Scientist: The target is the antirestriction protein ArdA from Lactobacillales: MDDIKVFIANLGKYNEGEIVGAWFTPPINNEELAEKLGLNDQYEEYMVQDYEGTVVFSEYSTIGEINEAAAAVEALKGTEIYPAIKELIGEWYDNVIELAAHKDDIACYHVANMTELAEELADEGWFGDIPPQVENYIDYAKVGRDLEIEGGFVETPHGIYQLLD

The starting design is a 91-residue minibinder: MYEELLEEIIDFAKKVNDPDYDRKEKTDEMIEEHNELFSEVKEFKENNPEEAEDLSERLKVIKEYLTSRNRPSFSRPFFLFFLNYLAEKSQ

Structure prediction before any mutation:
């Protein structure tokens, strides 16, 4: 389910009414593509007709673009970012390639909501040293709402993510 | 007459657009059925030129109907290509 798969077809054959194509798993090389699609000097073009996985492709996506996206997803595997790729694309980065290139600029907090995030940040010293005598009087729900207003956080089903820059 | 052919095309379109249809596992079957239906449409139009224009118009109406009902999905581009080429190859 998470692995990228693409169905690519011979464009010229498609324009003639036939589907000549195959499912590919990136990385895709030109020789494999040409062999399976019957590409040659008279049928040089291909198109994406279907895909599976985390990344959205268009009918105009090239195999270079597909391979680059797959490499970016692979670089994110095993990181805290991987489960939230869909939520994070569009928030801070335009595509999975830029997300992967900046993976070290993102922090993940394993908390359910902004109130819990506020408590976590306080424990980590984000607000400086808090005397124990006042700690029980802090309205962390209000602190969490203020953090939401400031921005730079994304709530997802997989945790709360922060852009560190 | 082309009504039976239209029913086959509609049944195929419904099948491949069903969320539970495993297009990846069924790729060869889907391609074979698509290519067979295309050949049947082409042969019908060649043998029945008076009805060819009407069949092409019916295929365009079916495409527009299915497009207005379909949610955006990775299945939609393939289905629209199928209907587009059946309708336009009659030109």
């Amino acid at each position: 389910m998470d692995d990228i798969k693409v169905f690519i077809a011979n464009l010229g054959k498609y324009n003639e009414g036939e589907i000549v194509g195959a499912w590919f798993t990136p990385p895709i090389n030109n020789e494999e593509l040409a062999e399976k699609l019957g590409l040659n000097d008279q049928y040089e073009e291909y198109m994406v007709q279907d895909y599976e996985g985390t990344v959205v492709f268009s009918e105009y996506s090239t195999i270079g673009e597909i391979n680059e996206a797959a490499a970016a997803v692979e670089a994110l595997k095993g990181t805290e970012i991987y489960p939230a790729i869909k939520e994070l694309i569009g928030e801070w980065y335009d595509n999975v390639i830029e997300l992967a290139a900046h993976k070290d600029d993102i922090a993940c907090y394993h908390v359910a909501n902004m109130t819990e995030l506020a408590e976590e940040l306080a424990d980590e010293g984000w607000f400086g040293d808090i005397p124990p005598q006042v700690e029980n009087y802090i309205d962390y729900a209000k602190v969490g709402r203020d953090l939401e207003i400031e921005g730079g956080f994304v709530e997802t089903p997989h945790g709360i993510y922060q852009l560190l820059d | 007459m082309y009504e039976e052919l239209l029913e086959e095309i509609i049944d195929f379109a419904k099948k491949v657009n069903d969320p539970d249809y495993d297009r990846k596992e069924k790729t060869d079957e889907m391609i074979e059925e698509h290519n067979e239906l295309f050949s049947e449409v082409k042969e019908f139009k060649e043998n029945n030129p008076e009805e060819a224009e009407d069949l092409s118009e019916r295929l365009k109406v079916i495409k527009e109907y299915l497009t207005s009902r379909n949610r955006p999905s990775f299945s939609r581009p393939f289905f629209l290509f199928f209907l587009n080429y059946l309708a336009e190859k009659s030109q």

Where do they meet?

Colleague: The target offers a strand surface with Phe7, Trp23 and Val48 through Tyr51, alongside helical Tyr14 and a loop from Gly17 to Ile19. The binder's second helix covers that loop with Ile31, His34, Asn35 and Phe38. Its fourth helix reaches target Tyr14 and Gln49, and its Arg23 forms a salt bridge with target Asp50. All structures and binding outcomes here are computed, with no measurements behind them.

Scientist: Each candidate builds on the best design so far, the parent sequence, and replacements are always in the binder. Leu80, in the fourth helix, has no lasting target contact. Hypothetically, would Leu80Lys make binding worse or better?

Colleague: Better, by prediction, so this becomes the parent sequence. Lys80 makes no lasting contact either, but the binder adopts a different pose. A positive charge may suit this acidic target, though no direct contact explains the gain.

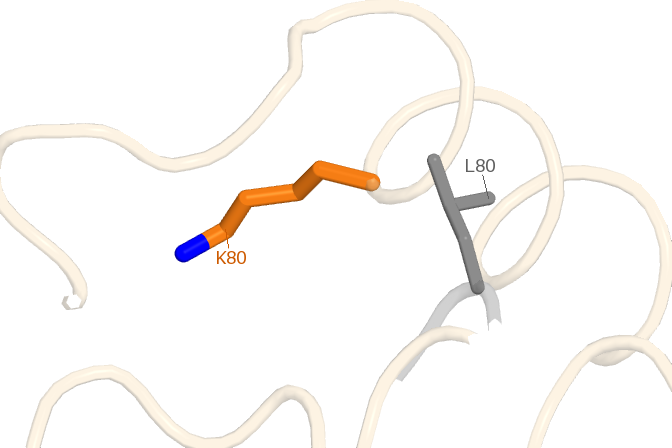
Leu80Lys is shown with the old side chain gray and the new one orange; target residues, blue in close-ups, are too distant to appear. Only one of the repeated predictions is pictured each time, with dashes for its possible hydrogen bonds; the text follows the consensus of the predictions, so the two can differ.

Scientist: In that pose, neither the binder's loop residue Asn70 nor its fourth-helix Tyr85 steadily touches the target. Does binding get worse or better with Asn70Tyr and Tyr85Leu?

Colleague: Better, most likely, and both carry forward. Tyr70 lies against target Val48, Gln49, Tyr51 and Phe57 through Glu59, and hydrogen-bonds to the Phe57 backbone. Leu85 stays unengaged, while binder Arg71 gains a salt bridge to target Glu59 and binder Lys63 reaches target Gly17. Tyrosine's broad ring and polar tip plausibly suit this mixed surface, but the two replacements are not tested separately.

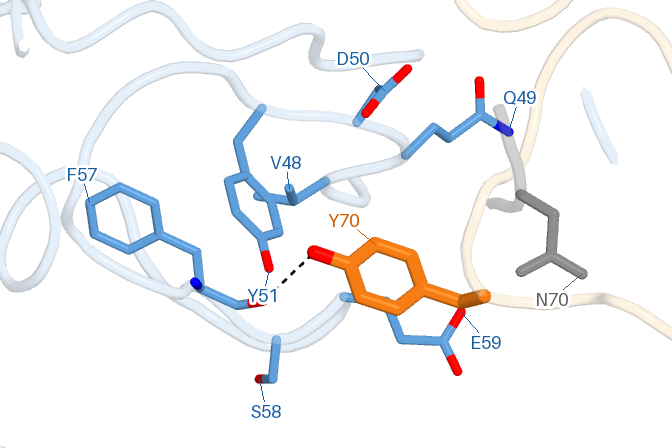
Asn70Tyr is shown with target Val48 through Tyr51 and Phe57 through Glu59.

Scientist: Binder Leu66, in the third helix, only grazes target Ile19. Rate Leu66Phe as positive, negative or null for affinity.

Colleague: Strongly negative, by prediction, so Leu66 stays. Phe66 finds no stable target contact, and the pose changes. The larger, rigid ring may not fit where leucine does.

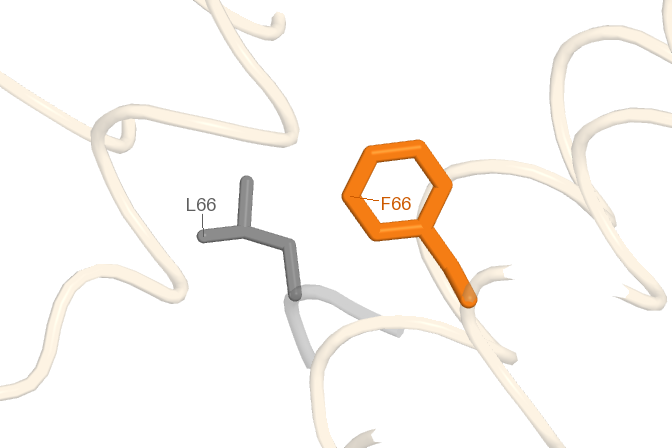
Leu66Phe is shown with no target residue near enough to draw.

Scientist: Binder Phe38 rests against target Glu16, Gly17 and Glu18, and binder Tyr70 occupies the patch around target Val48 and Phe57. Were the binder to carry Phe38Tyr and Tyr70Ile, how would it fare?

Colleague: Likely far worse than the parent sequence, which stands. The candidate cannot be placed reliably, so its contacts are unknown. Isoleucine lacks tyrosine's ring and hydroxyl, and a new hydroxyl at 38 might crowd the target loop. Either could contribute.

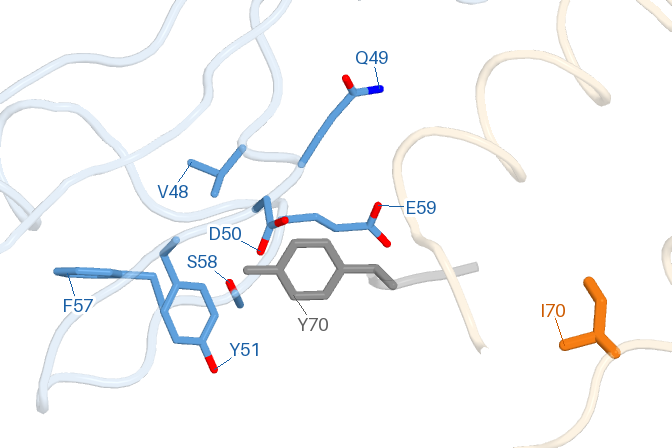
Tyr70Ile is overlaid on the earlier pose beside target Val48 through Tyr51 and Phe57 through Glu59.

Scientist: Glu88, in the binder's fourth helix, has no regular partner on the target. Is it true that Glu88Gln would leave binding unaffected?

Colleague: Yes, predicted binding is essentially unaffected, and the parent sequence keeps Glu88. Gln88 has no partner either, which suggests this charge matters little.

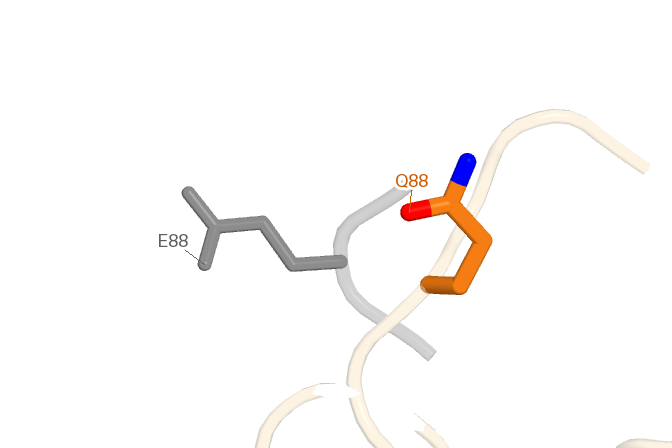
Glu88Gln is shown with no target residue within drawing range.

Scientist: Binder Thr67, in the third helix, hydrogen-bonds to target Tyr14 and touches Gln49, while binder Arg71 pairs with target Glu59. Predict the direction in which Thr67Leu with Arg71Met shifts affinity.

Colleague: Downward; predicted affinity drops, and neither is kept. Neither new side chain holds a target contact. The pose shifts, with binder Lys63 leaving target Tyr14 and Gly17 as binder Phe78 and Phe81 gain backbone hydrogen bonds. These hydrophobic replacements cannot supply the original hydroxyl or charge, which probably explains their joint cost.

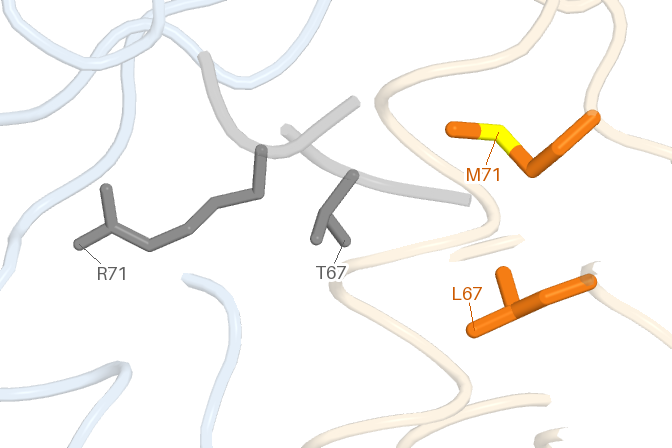
Thr67Leu and Arg71Met are shown with no target residue close enough to include.

Scientist: Binder Lys24, in a loop, just brushes target Trp23, and binder Phe38 still covers target Glu16 through Glu18. Would Lys24Glu with Phe38Leu make binding worse or better?

Colleague: Far better, by prediction, and both join the parent sequence. Glu24 still only brushes Trp23, and Leu38 touches Gly17 and Glu18. Nearby, binder Glu25 gains a backbone hydrogen bond to target Trp23, and binder Lys26 settles against target Trp23 and Asp50, although binder Tyr70 loses its packing with target Tyr51 and Phe57. The charge reversal may reposition the binder loop, and leucine may fit the target loop more easily, but their shares cannot be separated.

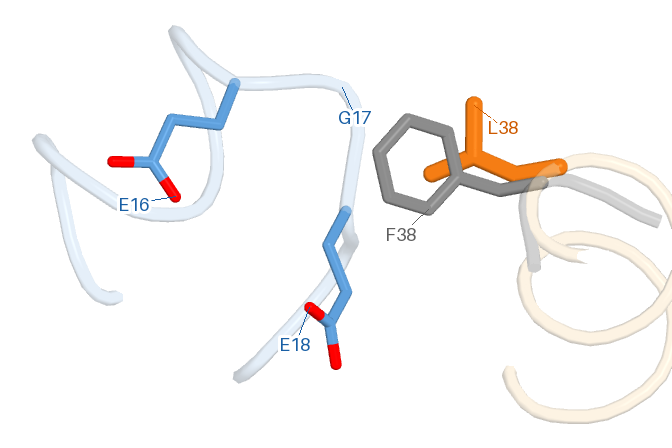
Phe38Leu is shown with target Glu16, Gly17 and Glu18.

Scientist: The binder's fourth-helix Phe78 and Phe81 now lack persistent target contacts. Does binding get worse or better with Phe78Ser and Phe81Val?

Colleague: Far worse, the prediction says, so both phenylalanines stay. Neither new residue engages the target, yet binder Glu25 and Lys26 lose their hold on target Trp23. New salt bridges form, but binder Glu24 also approaches the like-charged target Glu52. The rings may support the binder's own fold, and through it the interface.

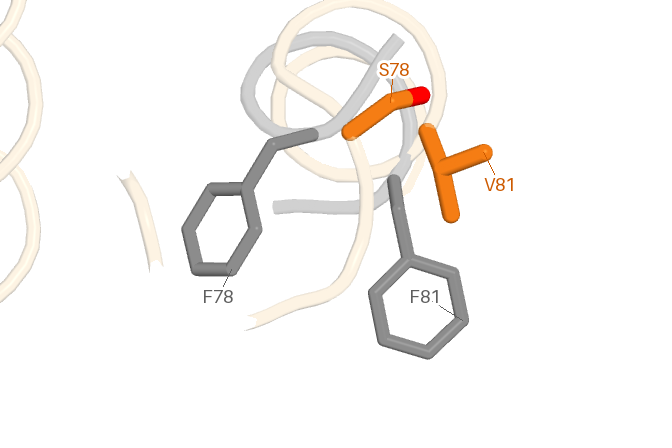
Phe78Ser and Phe81Val are shown with the target too distant to draw.

Scientist: Lys89, in the same binder helix, also lacks a steady contact. Rate Phe78Ser with Lys89Leu as positive, negative or null.

Colleague: Strongly negative for predicted affinity, and neither is kept. Both positions remain off the interface, and the same contacts with target Trp23 disappear. Phe78Ser is the common suspect in these two candidates, though it never appears alone.

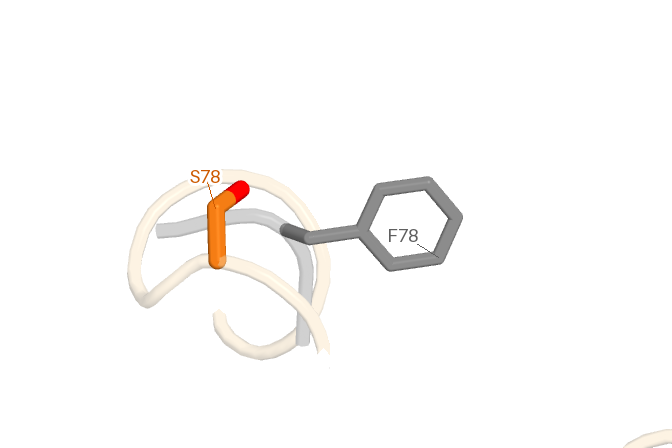
Phe78Ser is shown with no target residue nearby to draw.

Scientist: Binder His34 leans on target Ile19, while binder Glu88 remains free. Were the binder to carry His34Gln and Glu88Gln, how would it fare?

Colleague: Likely far worse than the parent sequence, which is retained. Gln34 still touches Ile19 and Gln88 hydrogen-bonds to the backbone of target Asn15, but in a different pose. Since Glu88Gln alone is neutral in an earlier parent sequence, His34Gln is the likelier cause. Flexible glutamine may seat the helix less well than histidine's ring.

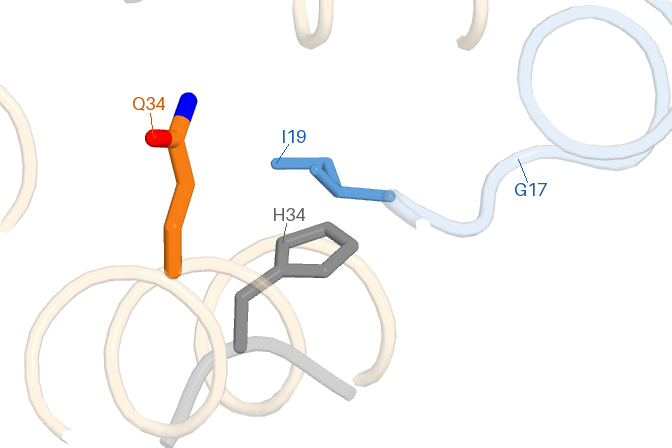
His34Gln is shown with target Gly17 and Ile19.

Scientist: Binder Arg69, in a loop, pairs backbone to backbone with target Gln49, forms a salt bridge with Asp50 and hydrogen-bonds to the Tyr51 backbone. Binder Ser73 has no steady partner. Would Arg69Leu with Ser73Glu leave binding unaffected?

Colleague: No, predicted binding drops sharply, and both are discarded. No dependable pose emerges. Removing arginine and adding glutamate both make the binder more negative, which probably suits this acidic surface poorly.

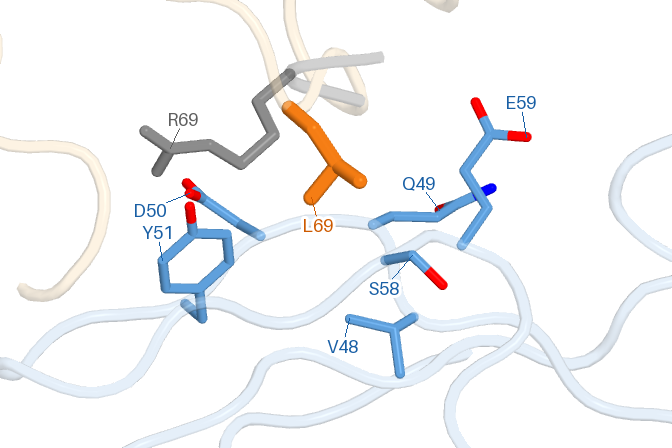
Arg69Leu is shown with target Val48 through Tyr51, Ser58 and Glu59.

Scientist: Binder Lys63, in the third helix, lies along target Tyr14, Gly17 and Ile19 and hydrogen-bonds to the Tyr14 backbone. The binder's loop residue Phe74 skims target Asp50. Which way do Lys63Gln and Phe74Asn shift affinity?

Colleague: Steeply downward, by prediction, so the parent sequence stands. Gln63 keeps those contacts and adds a hydrogen bond to the Gly17 backbone, while Asn74 is unengaged. However, binder Glu25 and Lys26 again release target Trp23. The local contacts do not explain the loss; the missing charge or ring may matter indirectly.

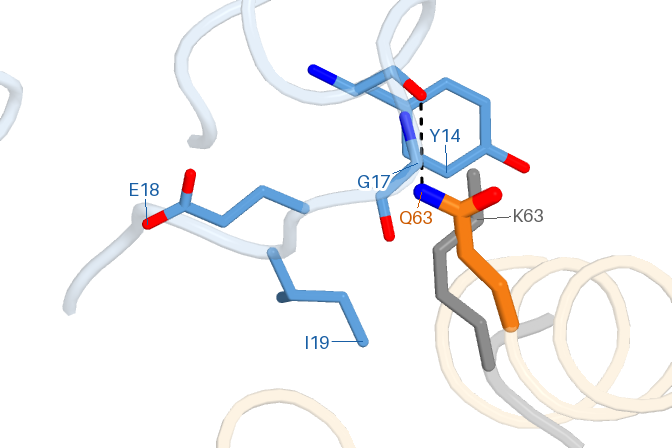
Lys63Gln is shown with target Tyr14, Gly17, Glu18 and Ile19.

Scientist: Binder His34 and Thr67 both touch target Ile19, and Thr67 hydrogen-bonds to target Tyr14. Hypothetically, would His34Phe with Thr67Ser make binding worse or better?

Colleague: Far worse, as computed, and neither carries forward. The binder has no trustworthy placement. Phenylalanine is larger than histidine and lacks its polar nitrogens, while serine keeps threonine's hydroxyl but loses its methyl. Either might spoil the fit around Ile19.

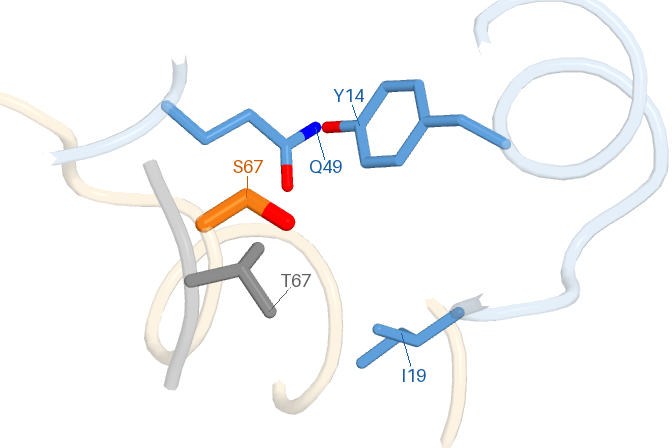
Thr67Ser is shown with target Tyr14, Ile19 and Gln49.

Scientist: The binder's loop residue Thr27 has no lasting target contact in the parent sequence. Does binding get worse or better with Thr27Tyr?

Colleague: Far worse is the prediction, so Thr27 stays. Tyr27 does reach target Phe7 and Trp23, but binder Lys26 loses both, and binder Glu25 loses its hydrogen bond. The ring seems to displace neighbours that serve this surface better.

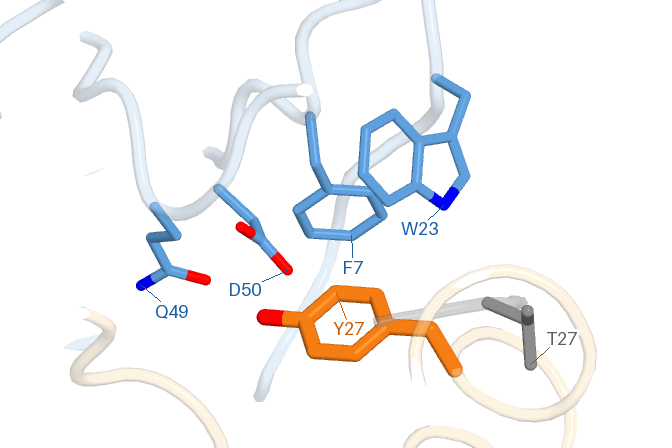
Thr27Tyr is shown with target Phe7, Trp23, Gln49 and Asp50.

Scientist: Binder Glu64, in the third helix, lightly touches target Tyr14, and binder Arg69 holds target Gln49 through Tyr51. Rate Glu64Tyr with Arg69Glu as positive, negative or null.

Colleague: Strongly negative for expected affinity, and neither is kept. The pose is again unresolved. Glu69 would probably repel target Asp50, consistent with the other candidate lacking Arg69, although Tyr64 could also contribute.

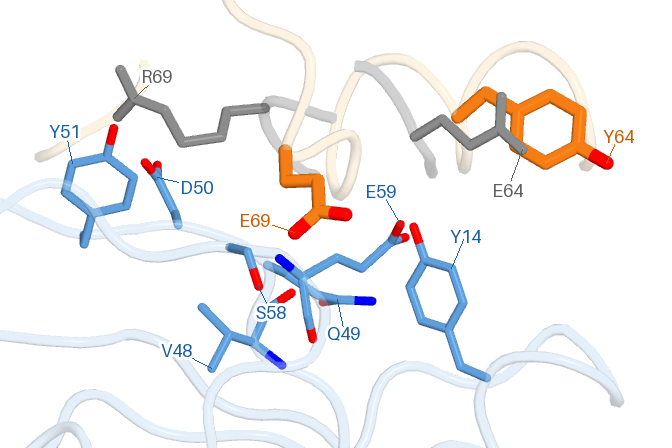
Arg69Glu and Glu64Tyr are overlaid on the earlier pose beside target Tyr14, Val48 through Tyr51, Ser58 and Glu59.

Scientist: Which design comes out best overall?

Colleague: The one carrying Lys24Glu, Phe38Leu, Asn70Tyr, Leu80Lys and Tyr85Leu. It is predicted to bind far better than the start, with a confidently modelled interface. Its sequence is: MYEELLEEIIDFAKKVNDPDYDREEKTDEMIEEHNELLSEVKEFKENNPEEAEDLSERLKVIKEYLTSRYRPSFSRPFFKFFLNLLAEKSQ

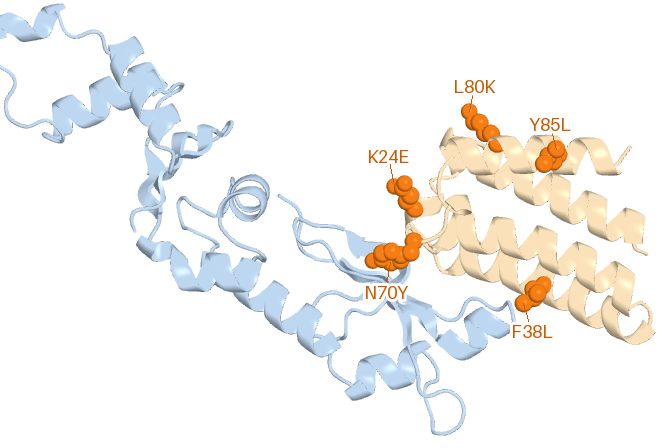
The final complex shows the target in pale blue and the binder in pale orange, with side chains that differ from the start as orange spheres.

Scientist: What does this target want from a binder?

Colleague: The predictions favor positive side chains facing its acids: binder Lys26 and Arg69 at target Asp50, and binder Arg71 at target Glu59. They favor tyrosine at binder position 70, combining ring packing with a hydrogen bond to the target backbone. Around target Tyr14 through Ile19, they favor a close fit from the binder's aliphatic Ile31 and Leu38 and its polar His34, Asn35, Lys63 and Thr67. Binder Glu25 and Lys26 are best left seated against target Trp23.

They argue against extra bulk at binder positions 27 and 66 and against stripping positive charge from the interface. They also caution against shrinking binder aromatics such as Phe78 merely because they lack target contacts. The evidence for most individual positions comes from paired replacements, so those preferences remain inferences.